A tryptophan in a loop at the end of a β-strand was the most distinctive residue of this site on a NUDIX hydrolase from Cyanophyceae. The binder was a 66-residue miniprotein. All structures were computed, and every verdict on whether a mutation helped, harmed or preserved binding came from calculation rather than measurement.

Target sequence: MKEQSHWHTLERFIEIHTPWLTFIGEKLEDERQQILEYWRVEKADSLIIITIQNNQLILPNLSYRPGVKEVTLDFAGGRVTQGLSLHANAYEILHRELGLLHSDILTLTPLNHIGWAINSSFSNQKLYGFVAEISPHTIIRDQWLGRTYPNHSEGINQLLKDLTCLQCRTVLWEWLALEVRKP

Starting binder: SYLPFDEWLPELRRKVADALENSEGDEIEVVIEDVTIRILKERVSELDLAAVAAVALVGRNSDDLR

A model of the two together, with the target as the first chain:
Amino acid sequence: MKEQSHWHTLERFIEIHTPWLTFIGEKLEDERQQILEYWRVEKADSLIIITIQNNQLILPNLSYRPGVKEVTLDFAGGRVTQGLSLHANAYEILHRELGLLHSDILTLTPLNHIGWAINSSFSNQKLYGFVAEISPHTIIRDQWLGRTYPNHSEGINQLLKDLTCLQCRTVLWEWLALEVRKP
Amino acid sequence: SYLPFDEWLPELRRKVADALENSEGDEIEVVIEDVTIRILKERVSELDLAAVAAVALVGRNSDDLR
């Protein structure tokens, strides 16, 4: 008998839909046709944007994070809203967190084409990364500026010490890896 | 404002009991504030509704968009 590579949903016996996530209890059939009960979460994808102006990495104001009980430094980011493209979501995030208009943004380049799974045994949430290059003529007012880091070895090393969010660190490392590979 | 847990849970219990008695089909659906819960009728007795209420309220009042 040929083994299946996919599992099949036989029934969902509970769904709890909230504004923030959907919790699911379901009965699955695995590739060996064994039946199991599985509990998982569906939630909006996450989007993280590295923002660069005048060879500086620009980060928005630090925020308190109740989940870790700390004030953390993060790239501009947010959840992906259904009904908008990833690019449209990225523009909305940059406006909300850095006060940037479409005309301020010279380029907005995805770092990945396929979403990166954040916690695949528990949730469907994917991570998408972007790089935004901001016009040198744009003045980002102090009310929007959390921190800036120069785009050189020492600046990046300090940023890596200051970032504690796994999503932000992942996006930064991917960007760094792509910069090394540029011809 | 949102109902606190000590009011939310009794409302859940009441709506589940009503849905079990009055709904057609093999599922119940209950709505409390902005939460919708769907449960197979045959599985309701296996569930701890206090735990269901706790899960339904995860992230309440969160502004975290990630």

In the starting model, binder residues 35 to 40 formed a strand paired with the target's strand from F13 to H17. A binder helix lay against the target's I14, I16 and F23, and the binder's tail ran past the tryptophan, W20, toward the target's D74 and R79. Each trial was made on, and compared with, the parent, meaning the leading design at that point.

## Trial 1: position 66

Mutating R to Y at position 66 left predicted binding essentially unchanged. The arginine had formed salt bridges with the target's D74 and E97, but sat near the like charge of target R65. Tyrosine hydrogen-bonded to D74, kept contact with I48 and G77, and also reached G78, C165 and Q167. Wider packing may have balanced the lost salt bridges. The parent was retained.

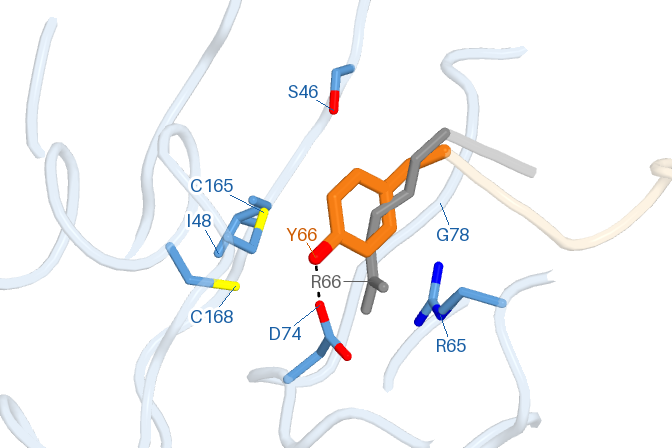
R to Y at position 66 near target I48, R65, D74 and C165, with the old side chain gray, the new one orange and target residues blue. The close-ups each come from a single predicted structure, whose polar contacts are dashed; only those that persist from model to model count as bonds in the text.

## Trial 2: positions 56, 61 and 65

With A to E at position 56, N to M at position 61 and L to V at position 65, the design ranked far worse and was discarded. In the parent, helix residue A56 grazed the target's I16 and T18, N61 grazed W20, and L65 rested against G78 and R79. The variant could not be placed reliably. A charge beside nonpolar I16 may have been costly, but no mutation was tested separately.

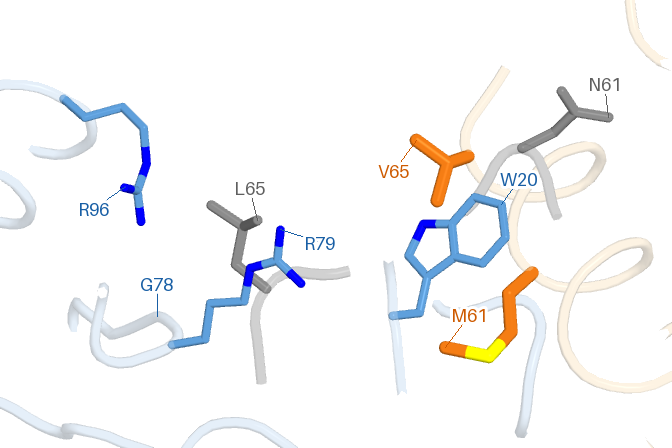
L to V at position 65 and N to M at position 61, overlaid on the parent's pose near target W20, G78 and R79.

## Trial 3: positions 35, 38 and 43

This trial combined V to I at position 35, R to Q at position 38 and R to K at position 43, and predicted binding was greatly reduced. V35 had touched the target's T18, while R38 and R43 had formed salt bridges with its E15 and E37. Glutamine has no charge and lysine has fewer hydrogen-bond donors than arginine, so both pairings may have suffered. With no dependable model of the complex, the cause stayed open, and the parent stood.

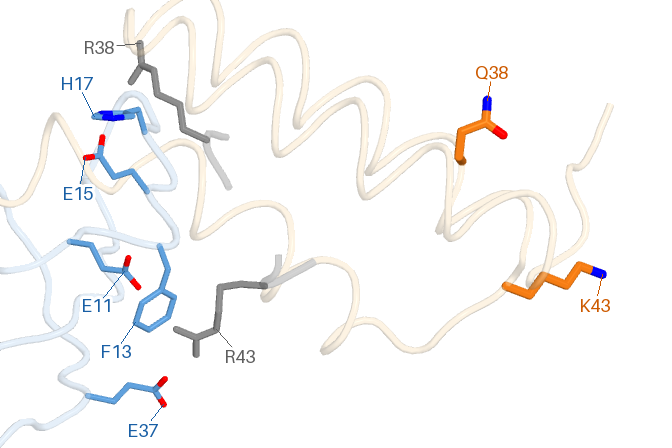
R to Q at position 38 and R to K at position 43, overlaid on the parent's pose beside target F13, E15 and E37.

## Trial 4: position 52

After V to I at position 52, the design ranked about level with the parent. This helix residue already touched the target's I14, and its extra carbon let it reach I16 too. The larger side chain fitted the nonpolar patch without evident benefit and was not kept.

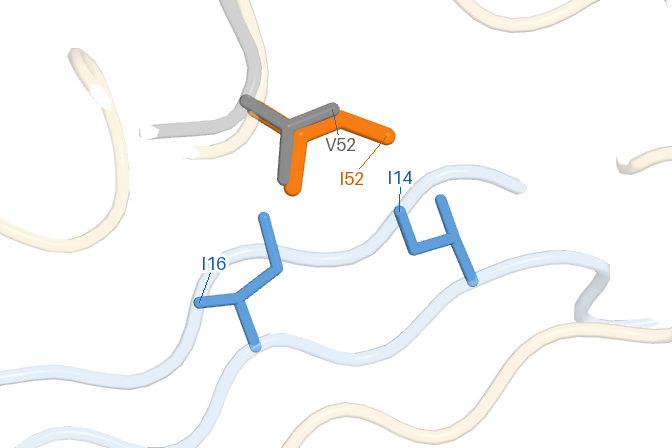
V to I at position 52 beside target I14 and I16.

## Trial 5: positions 36, 37 and 60

Together, T to A at position 36, I to T at position 37 and R to L at position 60 were predicted to impair binding severely. T36 had shared backbone hydrogen bonding with the target's H17, I37 had rested on I16, and R60 had lain against W20. No trustworthy pose emerged. Alanine favors strands less than threonine does, and threonine offers I16 less nonpolar surface than isoleucine, but these possible causes were not separated. All three mutations were dropped.

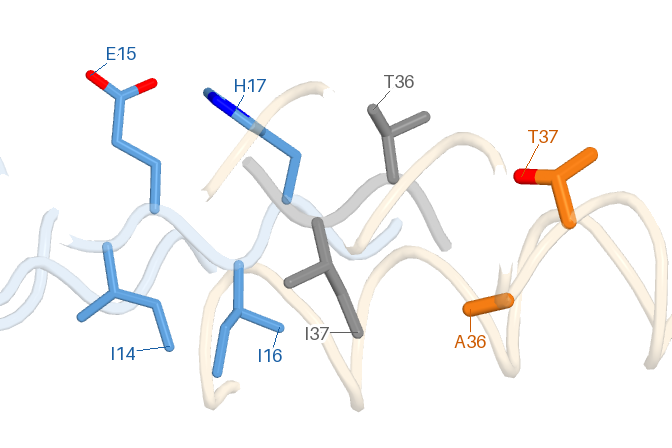
T to A at position 36 and I to T at position 37, overlaid on the parent's pose along target I14 to H17.

## Trial 6: position 58

Predicted binding held steady with V to I at position 58. Both side chains only brushed the target's W20 and L21, so this loop position seemed peripheral. The parent stayed.

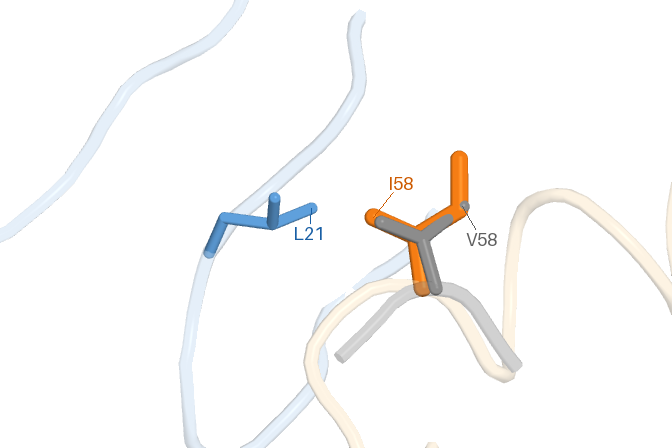
V to I at position 58 near target L21.

## Trial 7: position 65

The design carrying L to Q at position 65 was expected to be a stronger binder and became the parent. Leucine had lain against the target's G78 and R79, with a backbone hydrogen bond to R79, whereas glutamine only skimmed these residues and W20. A polar side chain may have suited the tail better, but the contacts did not explain the gain.

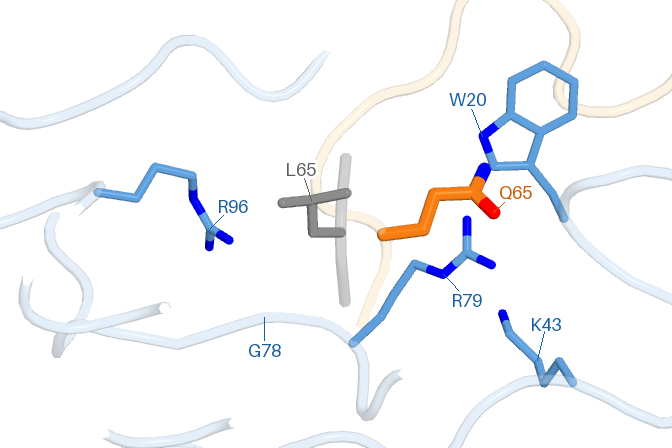
L to Q at position 65 near target W20, G78 and R79.

## Trial 8: positions 47, 55 and 66

Predicted binding improved with L to F at position 47, V to I at position 55 and R to Y at position 66, and all three were carried forward. Loop residue L47 had hardly reached the target's I14, while phenylalanine nestled against F13, I14 and W39. I55 kept valine's contacts with I16 and F23. Y66 gave up a salt bridge with E97 and the like-charge approach to target R65, spreading over I48, G77, G78, C165 and Q167 and hydrogen-bonding to D74. Binder Q65 also gained a hydrogen bond to target R65.

Fuller coverage of nonpolar surface was a plausible explanation, but no single mutation could be credited. Tyrosine alone had been neutral on the earlier parent in trial 1.

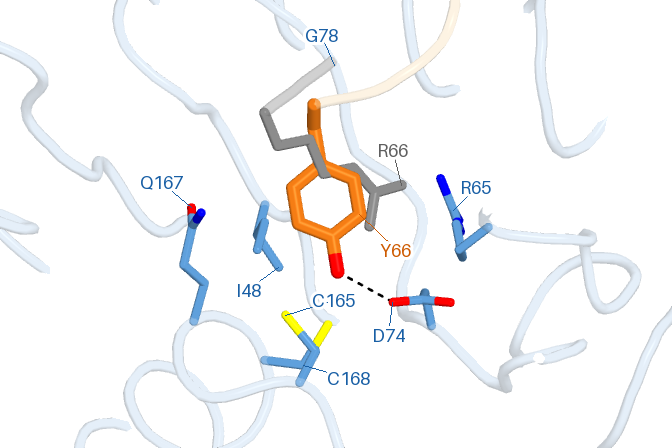
R to Y at position 66 among target I48, R65, D74, C165 and Q167.

## Trial 9: position 36

The single mutation T to L at position 36 sharply reduced predicted binding and was rejected. The binder no longer settled into a credible pose. Threonine had met the target's H17 through the backbone, which leucine could do in principle. However, β-branched residues favor an extended chain, so threonine may have steadied the strand. That inference also fitted the alanine in trial 5.

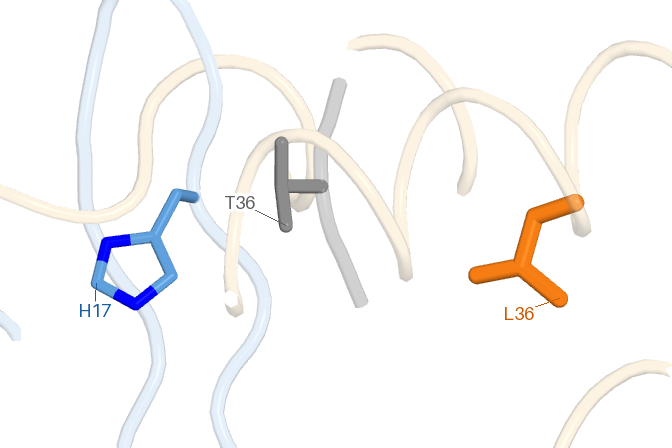
T to L at position 36, overlaid on the parent's pose beside target H17.

## Trial 10: position 62

S to P at position 62 gave a design expected to be a much weaker binder. The serine had a backbone hydrogen bond with the target's R79, and proline made no consistent contact. Proline lacks a backbone NH and restricts the chain, which may have disturbed the tail's path. Serine was retained.

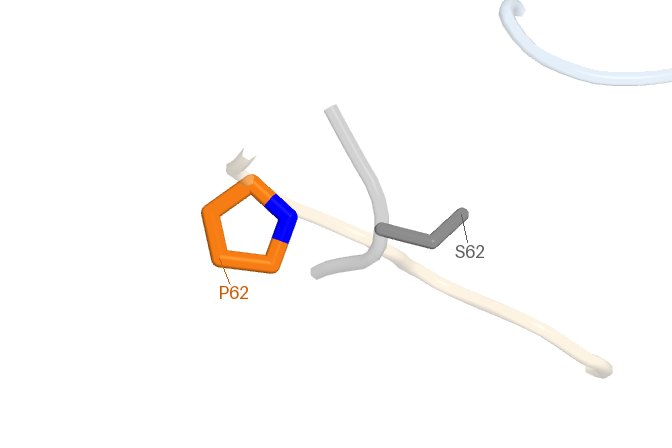
S to P at position 62, with the parent overlaid on the new pose and no target residue close enough to draw.

## Trial 11: positions 38, 56 and 65

Introducing R to W at position 38, A to N at position 56 and Q to T at position 65 made the design rank far worse. In the parent, R38 paired with the target's E15, A56 lay near I16 and T18, and Q65 hydrogen-bonded to target R65. The variant's placement was too uncertain to read contacts. As in trial 3, position 38 lost its charge, though again alongside other mutations. None was kept.

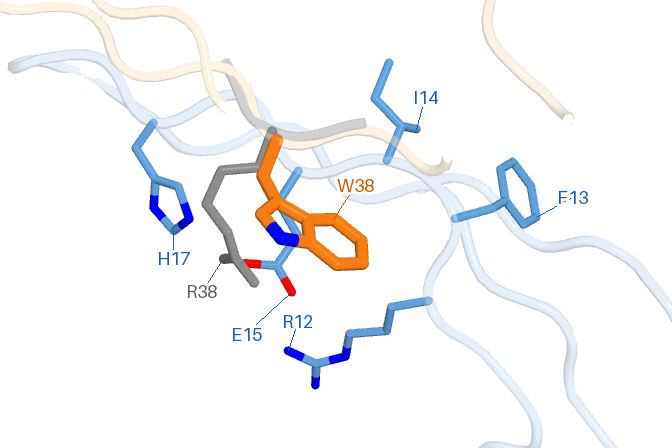
R to W at position 38 near target F13, E15 and H17.

## Trial 12: position 43

R to H at position 43 was predicted to impair binding greatly, and the parent stood. From its helix, the arginine had lain against the target's F13 and formed a salt bridge with E37. No reliable complex was modelled with histidine, which is shorter and mostly neutral. The position probably needed arginine's reach and charged tip, a reading compatible with the lysine in trial 3.

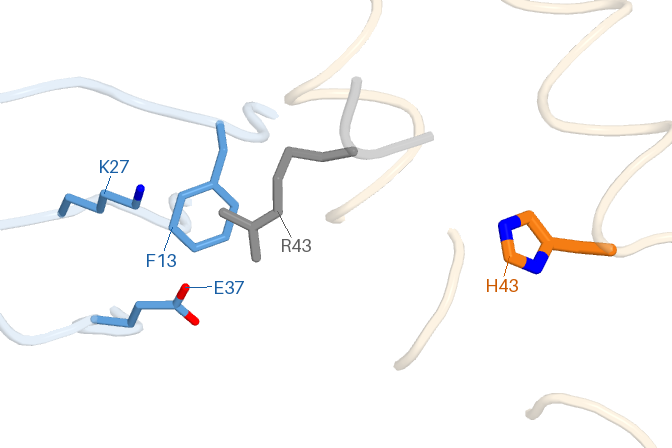
R to H at position 43, overlaid on the parent's pose near target F13, K27 and E37.

## Trial 13: position 59

With G to F at position 59, predicted binding fell steeply. Glycine had only light contact with the target's W20, while phenylalanine pressed against T18 and L21 and made a backbone hydrogen bond with T18. These added contacts did not account for the loss. The loop may have needed glycine's small size or backbone freedom, and glycine stayed.

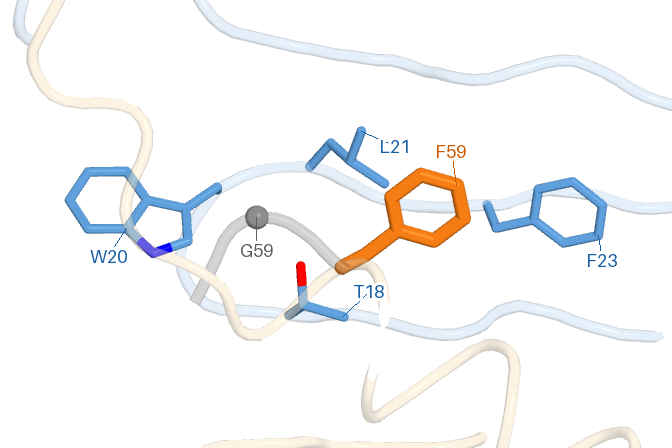
G to F at position 59 beside target T18, W20, L21 and F23.

## Trial 14: position 42

Mutating E to K at position 42 improved predicted binding, giving a new parent. The glutamate, in the helix after the binder's paired strand, had sat near the target's E11. Lysine formed a salt bridge with that residue, so the likely reason was a repulsion turned into an attraction.

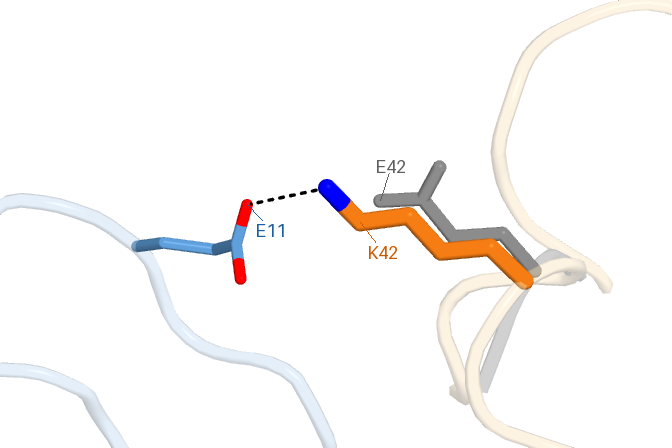
E to K at position 42 beside target E11.

## Trial 15: positions 2, 39 and 40

A design with Y to H at position 2, I to F at position 39 and L to F at position 40 ranked far worse and was set aside. Y2 had rested on the target's W20, whereas histidine found no lasting contact. The strand phenylalanines kept their predecessors' partners, I14 for position 39 and E11 and F13 for position 40, but K42 lost its salt bridge with E11. Either loss might have mattered, as might the added bulk.

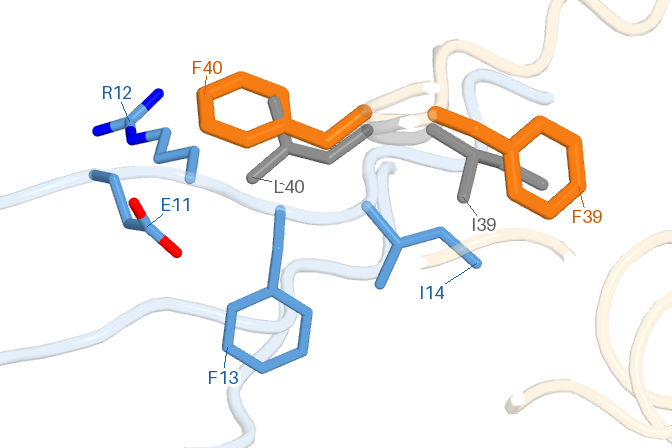
L to F at position 40 and I to F at position 39 along target E11 to I14.

## Trial 16: position 63

D to E at position 63 made little difference to predicted binding. Aspartate had a hydrogen bond to the target's W20 and a salt bridge with R79, and the longer glutamate lay against W20 instead. The exchange appeared roughly even, and aspartate was retained.

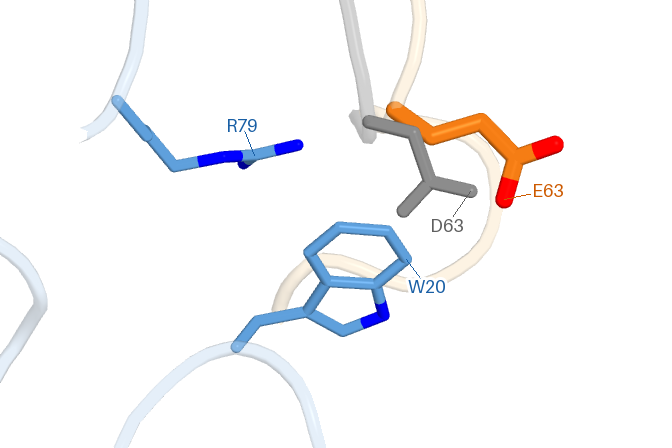
D to E at position 63 near target W20 and R79.

## Trial 17: position 61

Following N to D at position 61, predicted binding was about the same. Both residues merely grazed the target's W20. Nearby, binder S62 and Q65 gained hydrogen bonds to R79, while G59 lost one to W20, suggesting a tail that could rearrange at little cost. The mutation was not adopted.

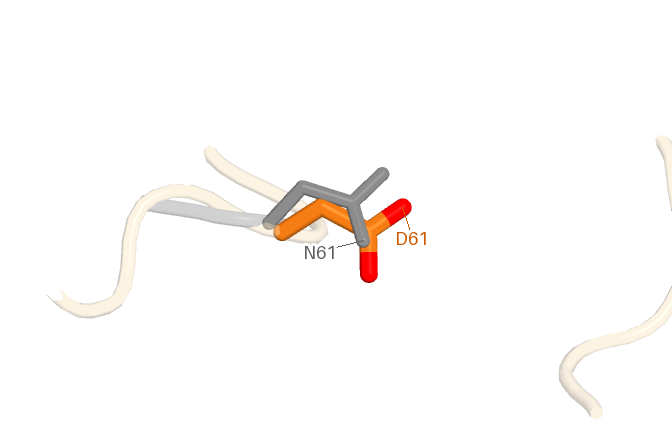
N to D at position 61, with no target residue close enough to draw.

## Trial 18: positions 2, 34 and 65

Y to D at position 2, D to I at position 34 and Q to K at position 65 together produced a design expected to be a far weaker binder. The parent's Y2 had touched the target's W20, D34 had touched P19, and Q65 had hydrogen-bonded to target R65. The variant had no convincing pose. Losing the tyrosine ring or placing lysine near an arginine could have hurt, but neither was isolated. The parent was kept.

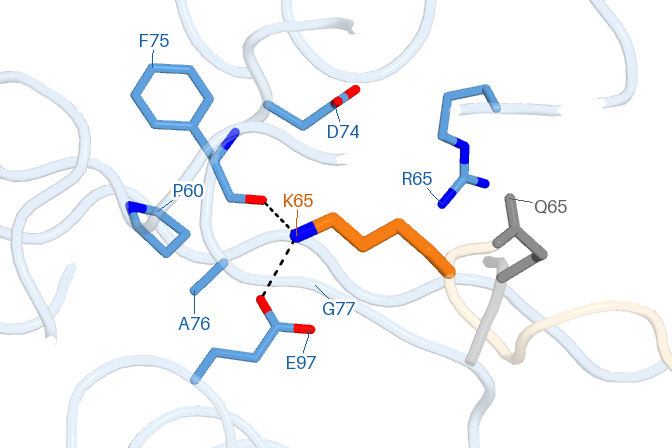
Q to K at position 65 near target R65, D74 and E97.

## The final design and its interface

The best design came from trial 14. It carried K42, F47, I55, Q65 and Y66, ranked far better than the start, and had a confidently predicted interface.

Final binder: SYLPFDEWLPELRRKVADALENSEGDEIEVVIEDVTIRILKKRVSEFDLAAVAAIALVGRNSDDQY

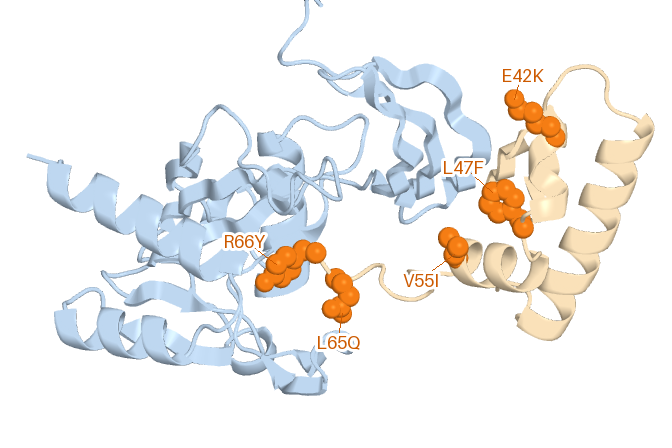
The final complex, with the target pale blue, the binder pale orange and the side chains that differ from the start as orange spheres.

The predictions favored a binder strand paired with the target's F13 to H17, with threonine at position 36 and nonpolar residues at 37, 39 and 40. They favored positive charges facing the target's acids: K42 opposite E11, R43 opposite E37 and, on less direct evidence, R38 opposite E15. Binder F47 and I55 covered the target's nonpolar F13, I14, I16, F23 and W39, and were favored as a set with Y66, which lay by D74 and C165. Glutamine was preferred to leucine at binder position 65, and Y2 and R60 rested against the target's W20.

Conservative swaps at binder positions 52, 58, 61 and 63 were tolerated without predicted gain. The models argued against an acid at position 42, leucine at 36, histidine at 43, a bulky ring in place of G59 and proline at 62.